The starting design is a helical minibinder of 82 residues. Its target is a ribbon-helix-helix CopG domain-containing protein from an unclassified Clostridium, and the sequence shown may be just one domain of that protein.

Target sequence: MAYSDKIYKKEKLISRTFYIDEKLYLELERLSKEVYEASISKLMNVAIEELVEKEKIEVYENRNRTCVTRSILIRESLLKGLSELKIKYGLSISMLVNIAVKNEIMEEQK

Starting design: NPISRREFNRIFDEALDEEIGAVARRYGDEELTRRAREFIERNDAANDTRDVMGDQVDEMTPEELREALREIIQQYIRNFLQ

The binder meets the target mainly through helices 2, 3 and 4. Helices 2 and 4 lie against the target's strands, around Leu13 to Ser15 and Arg70 to Leu73, while helix 3 also reaches the target's loop residue Ser39 and nearby Ser41. All structures and binding effects described here come from modelling, and none is an experimental finding. Each step mutates the best design so far and is compared with it.

## Step 1: Position 79

Asn79 to Thr, in helix 4, is predicted to be deleterious. The asparagine hydrogen-bonds to both the side chain and the backbone of the target's Ser15. Threonine is also polar, but it is shorter and branched, and may not reach the same partners. The variant has no reliable pose, so this explanation is an inference from the original contacts. Asn79 stays.

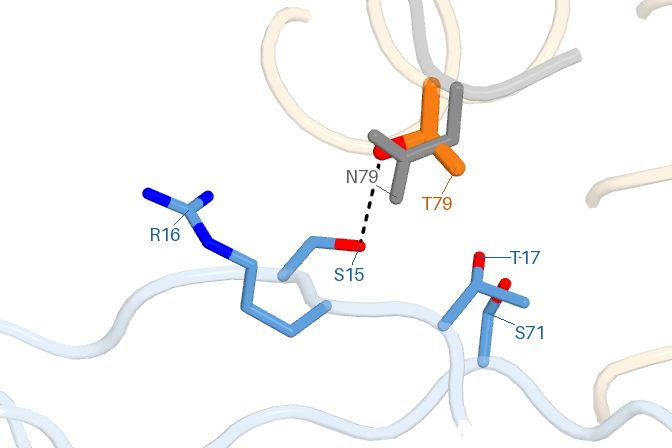
Asn79 to Thr near target Ser15 and Ser71, with the old side chain gray, the new one orange and target residues blue. Here and below, any dashes link polar atoms that lie close in one sampled model; a bond that most other predictions lack is treated as absent in the text.

## Step 2: Positions 43 and 76

With Asn43 to His and Tyr76 to Leu, predicted affinity falls. Asn43, in helix 2, packs against the target's Ser71 and hydrogen-bonds to its backbone, while its own backbone bonds to target Arg70. Tyr76, in helix 4, lies across target Ser15 and Ser71. Histidine changes the hydrogen-bonding geometry and leucine removes a broad, flat ring. Either could be responsible, and the variant's placement is uncertain. Both mutations are dropped.

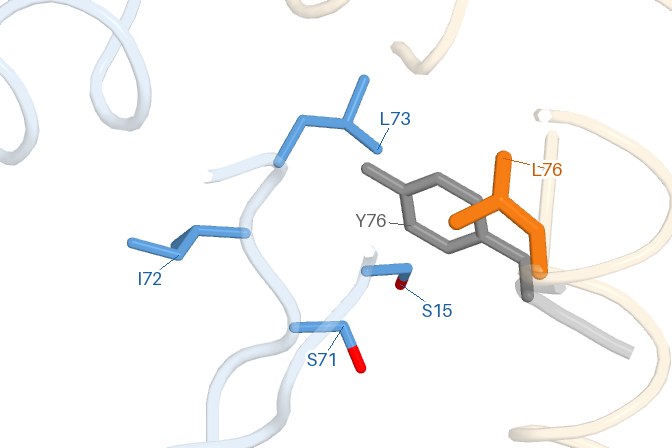
Tyr76 to Leu, with target Ser15, Ser71 and Leu73.

## Step 3: Position 43

Asn43 to Glu is predicted to destabilize the complex. An acid near the target's Arg70 might look attractive, but glutamate is longer than asparagine and lacks its amide hydrogen-bond donor. It may therefore suit the backbone of target Ser71 poorly, although no dependable pose emerges to confirm this. Asn43 is retained.

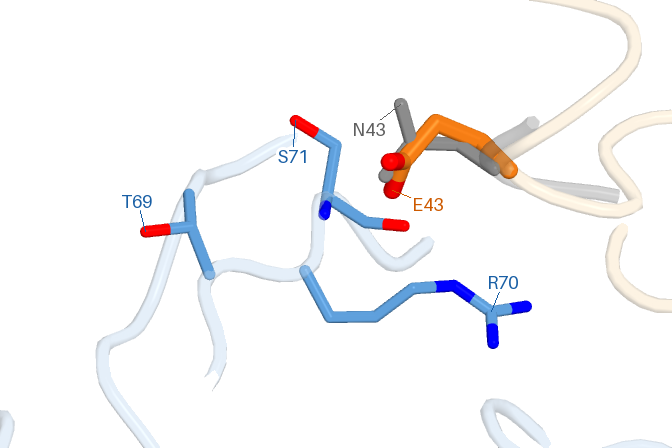
Asn43 to Glu, overlaid on the earlier pose beside target Arg70 and Ser71.

## Step 4: Position 39

Predicted affinity falls when Phe39, in helix 2, is changed to Leu. The phenylalanine only grazes the target's Ser71, and the variant cannot be placed with confidence, so the contacts explain little. The ring may help support the binder's own fold. The mutation is discarded.

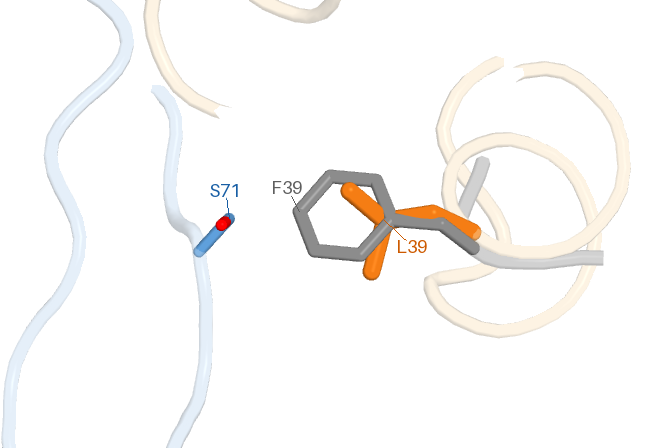
Phe39 to Leu, with target Ser71.

## Step 5: Positions 56 and 75

Gln56 to Tyr together with Gln75 to Ile is predicted to be deleterious. Gln56, in a binder loop, rests against the target's Lys10. Gln75, in helix 4, hydrogen-bonds to the backbone of target Leu13 and Ser15. Exposed strand backbone offers polar groups that an isoleucine side chain cannot pair with, which is a plausible cost. The tyrosine may also contribute, and the pose is unresolved. Both glutamines stay.

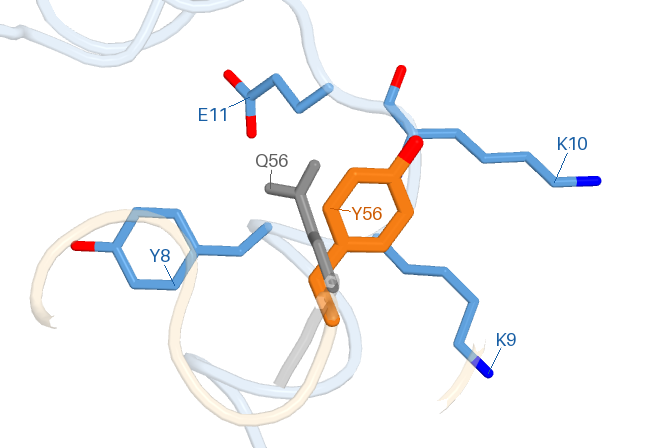
Gln56 to Tyr, with target residues Tyr8 to Glu11.

## Step 6: Positions 49 and 72

Combining Thr49 to Glu with Ile72 to Phe is predicted to destabilize the complex strongly. Thr49 in helix 3 and Ile72 in helix 4 both pack against the target's Leu73. One mutation brings a charge to this nonpolar side chain and the other brings a bulky ring. Either might spoil the fit, and no trustworthy pose is found. Neither is kept.

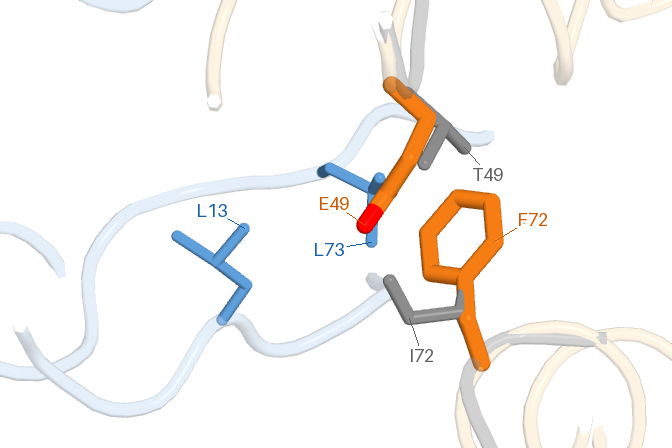
Thr49 to Glu and Ile72 to Phe, overlaid on the earlier pose with target Leu13 and Leu73.

## Step 7: Position 48

Asp48 to Asn, in helix 3, lowers predicted affinity. The aspartate hydrogen-bonds to the target's Ser39 and Ser41, packs against Ser41 and forms a salt bridge with target Arg70. Asparagine keeps roughly the same bulk but turns an acceptor into a donor, which may be awkward among these polar groups. With the variant's pose uncertain, this does not establish that the charge itself is needed. The mutation is dropped.

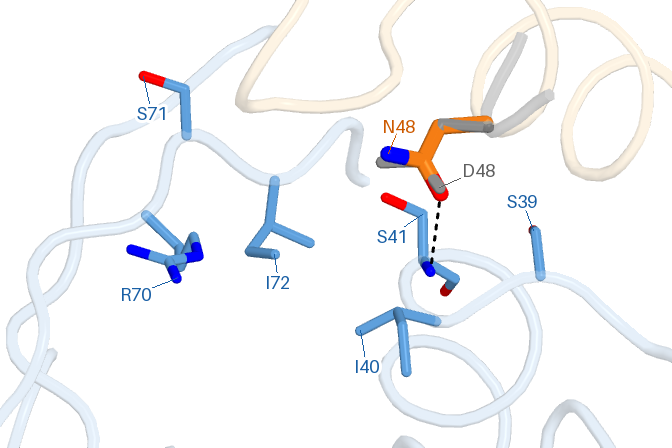
Asp48 to Asn, with target Ser39, Ser41 and Arg70.

## Step 8: Position 52

Val52 to Tyr is predicted to be deleterious. This helix 3 valine nestles among the target's Leu13, Ser41 and Leu73. A much larger side chain probably crowds a space that suits a compact nonpolar one, though the model settles on no clear arrangement. Val52 remains.

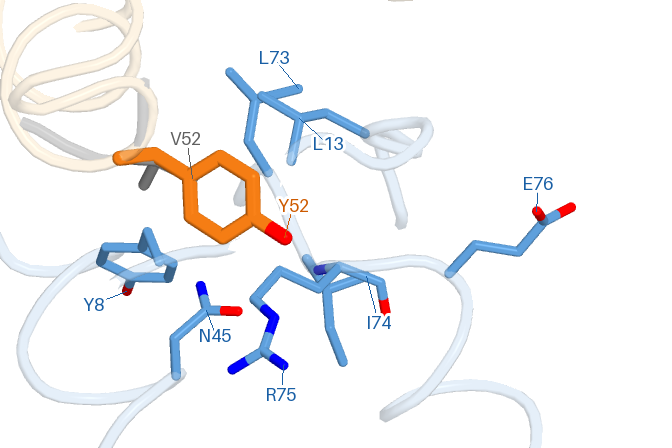
Val52 to Tyr, overlaid on the earlier pose with target Leu13, Asn45 and Leu73.

## Step 9: Positions 39 and 48

Phe39 to Leu plus Asp48 to Pro makes predicted affinity fall sharply, and the variant has no credible pose. The leucine alone carried a smaller predicted penalty in step 4, so proline probably adds to the damage. Besides giving up the polar contacts with target Ser39, Ser41 and Arg70, proline lacks a backbone NH and may distort helix 3. Both mutations are discarded.

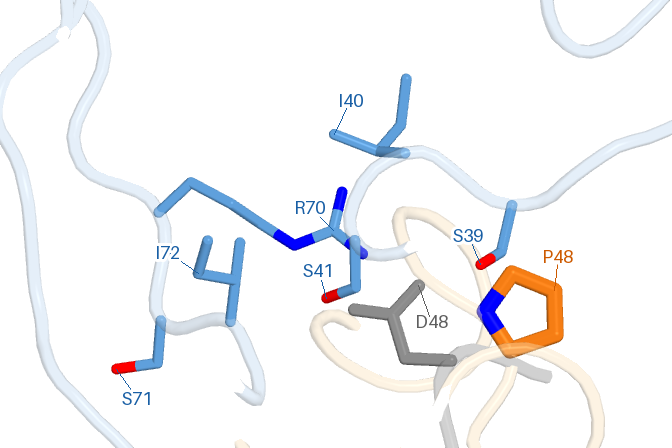
Asp48 to Pro, overlaid on the earlier pose with target Ser39, Ser41 and Arg70.

## Step 10: Positions 39 and 52

The pair Phe39 to Met and Val52 to Tyr is predicted to destabilize the complex. Methionine replaces the ring that brushes target Ser71, and tyrosine again adds bulk beside target Leu13 and Leu73. The placement is unreliable, and because the tyrosine was unfavorable by itself, we learn little about methionine. Neither is carried forward.

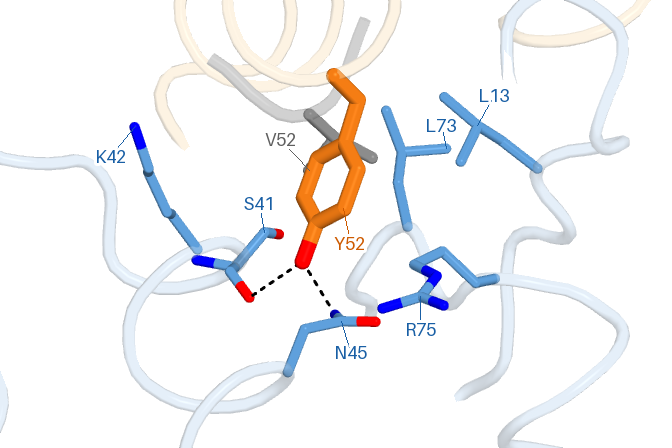
Val52 to Tyr, with target Leu13, Ser41 and Leu73.

## Step 11: Position 48

With Asp48 to Ala, predicted affinity rises. The aspartate's hydrogen bonds and salt bridge disappear, and alanine makes only light contact with the target's Ser39, Ser41 and Leu73. Elsewhere, binder Asp51 now packs against target Lys42, and binder Gln56 hydrogen-bonds to the backbone of target Glu11. There are costs too: binder Asn43 loses its backbone bond to target Arg70, binder Val52 loses contact with target Leu73, and binder Arg42 comes close to the like-charged Arg70.

One reading fits all the variants at position 48. A small, helix-friendly residue lets the surfaces settle without burying a polar group, whereas asparagine keeps the bulk with altered bonding and proline strains the helix. Ala48 joins the best design so far.

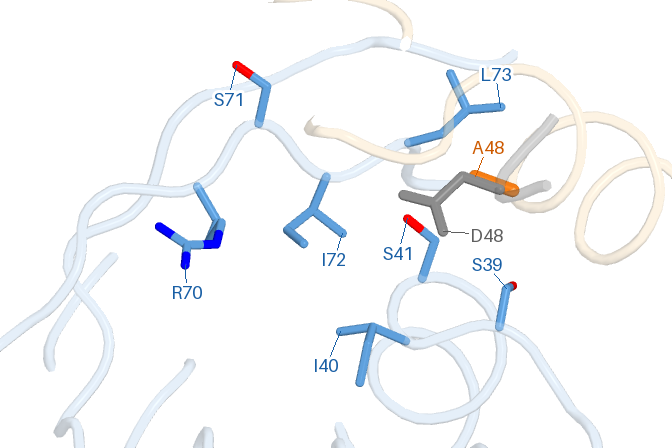
Asp48 to Ala, with target Ser39, Ser41, Arg70 and Leu73.

## Step 12: Positions 72 and 76

Ile72 to Met with Tyr76 to Gln is predicted to be strongly deleterious. In the current design, Ile72 packs against the target's Leu13 and Leu73, and Tyr76 covers target Ser15 and Ser71. Two shaped side chains give way to flexible ones, which may loosen the packing of helix 4 on the strands. The pose is uncertain and the two effects cannot be separated. Both mutations are dropped.

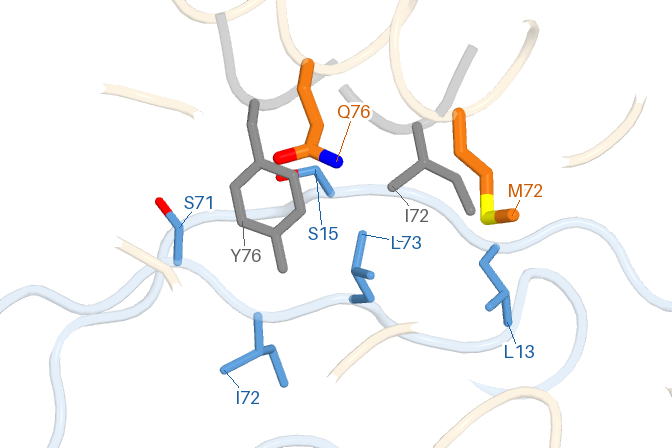
Ile72 to Met and Tyr76 to Gln, with target Leu13, Ser15, Ser71 and Leu73.

## Step 13: Positions 43 and 53

Predicted affinity falls steeply for Asn43 to Asp combined with Met53 to Leu. Aspartate, like glutamate in step 3, lacks the amide donor that may serve the backbone of target Ser71. Met53, in helix 3, packs against target Leu13, and a branched leucine may fit differently there. The variant gives no convincing pose, and neither mutation can be singled out. Both are set aside.

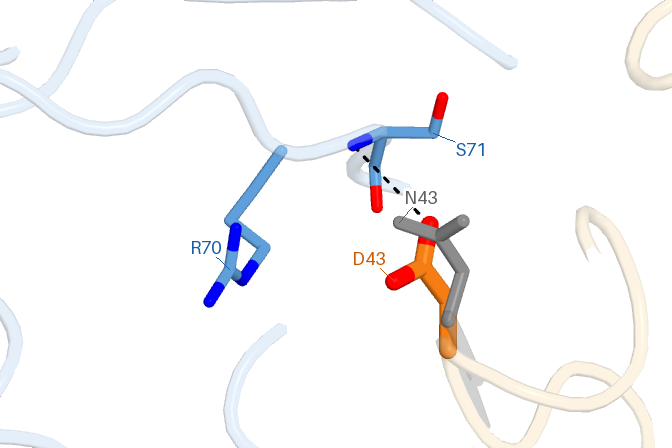
Asn43 to Asp, with target Arg70 and Ser71.

## Step 14: Positions 46 and 47

Ala46 to Arg and Asn47 to Arg, both in helix 3, are together predicted to stabilize the complex. Position 46 has no consistent contact with the target before or after. Asn47 only skims the target's Ser39, whereas Arg47 packs along target Ala38 and Ser39 and hydrogen-bonds to the backbone of target Glu37. Arginine's length and hydrogen-bond donors suit a loop with exposed carbonyls. The contacts point toward Arg47, but it is not tested alone. Both arginines are carried forward.

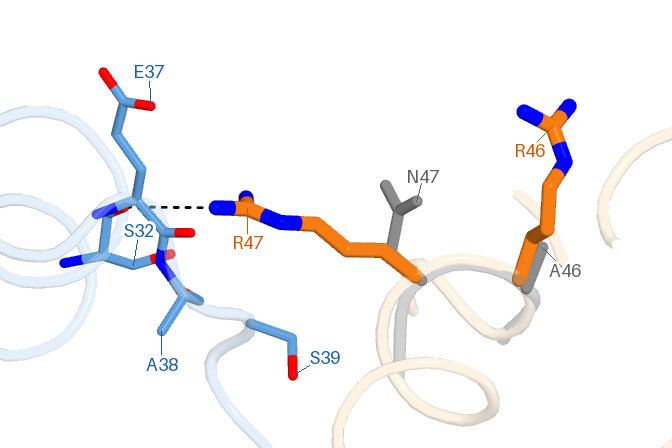
Ala46 to Arg and Asn47 to Arg, with target Ser32, Glu37, Ala38 and Ser39.

## Step 15: Positions 24 and 59

Ala24 to Gly along with Glu59 to Pro is predicted to be beneficial. Position 24, in helix 1, stays out of steady contact with the target. Position 59, in a binder loop, packs against target Tyr8 both before and after, and binder Gln75 gains packing against target Ile14. Proline may stiffen the loop and offers a nonpolar surface to the aromatic ring, but the contacts do not show which mutation matters. Both are kept.

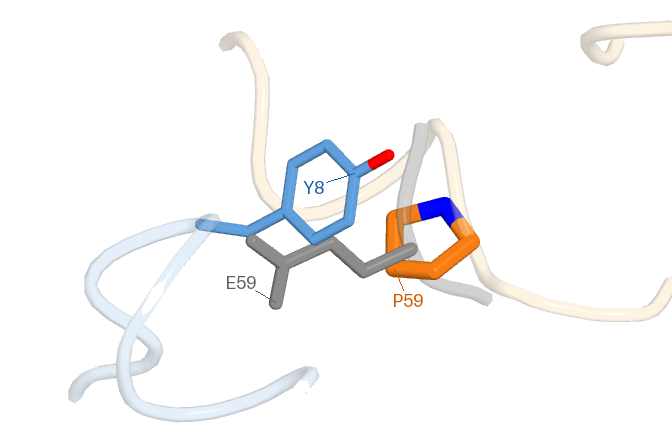
Glu59 to Pro, with target Tyr8.

## Step 16: Positions 49 and 75

Thr49 to Arg with Gln75 to Asn is predicted to destabilize the complex severely. Arginine puts a long, charged side chain where threonine packs against the target's Leu73. Asparagine keeps the amide of Gln75 but shortens its reach, possibly too much to bond to the backbone of target Leu13 and Ser15 or pack against Ile14. No reliable pose is available to distinguish these explanations. Both mutations are dropped.

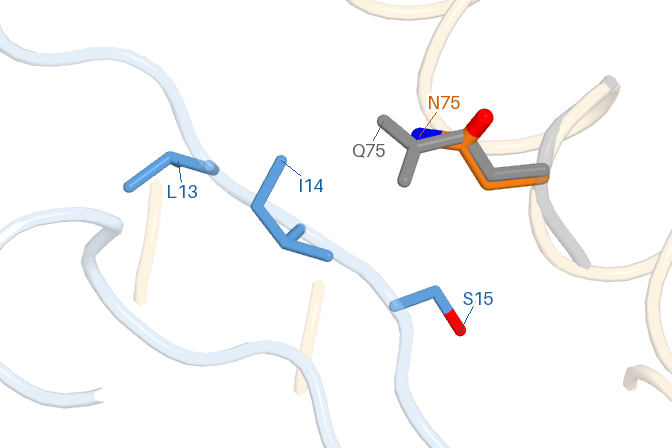
Gln75 to Asn, overlaid on the earlier pose with target Leu13, Ile14 and Ser15.

## The resulting design

The best design overall comes from step 15 and carries Ala24 to Gly, Ala46 to Arg, Asn47 to Arg, Asp48 to Ala and Glu59 to Pro. Its predicted affinity is far higher than that of the starting design, and its interface is modelled with confidence.

Final design: NPISRREFNRIFDEALDEEIGAVGRRYGDEELTRRAREFIERNDARRATRDVMGDQVDPMTPEELREALREIIQQYIRNFLQ

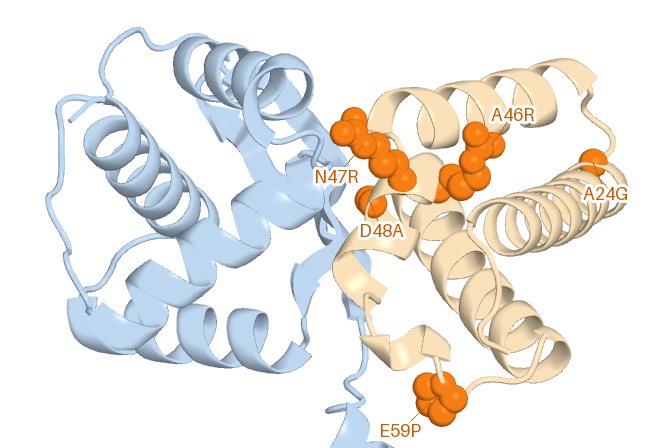
The final complex, with the target pale blue, the binder pale orange and side chains that differ from the start as orange spheres.

## What this target wants

Along the target's strands, the predictions favor neutral amides of the right length: binder Asn43 at target Ser71, Gln75 at the backbone of target Leu13 and Ser15, and Asn79 at target Ser15 and Ser71. They also favor keeping the close packing of binder Thr49, Val52, Met53 and Ile72 around target Leu13 and Leu73, with the rings of binder Phe39 and Tyr76 near target Ser71. Much of this evidence comes from paired mutations, so individual preferences remain tentative.

Around the target's Ser39, the favored arrangement is a small alanine at binder position 48, flanked by a hydrogen-bonding Asp51 and a long Arg47, which in the final model bonds to the backbone of target Ser32, Glu37 and Ala38. In the binder's loop, Gln56 meets target Lys10 and Glu11, and Pro59 rests on target Tyr8.

The predictions argue against acids at binder position 43, a bulky ring at 52, asparagine or proline at 48, leucine at 39 and threonine at 79. Less directly, they disfavor charges at 49 and a shorter or nonpolar side chain at 75.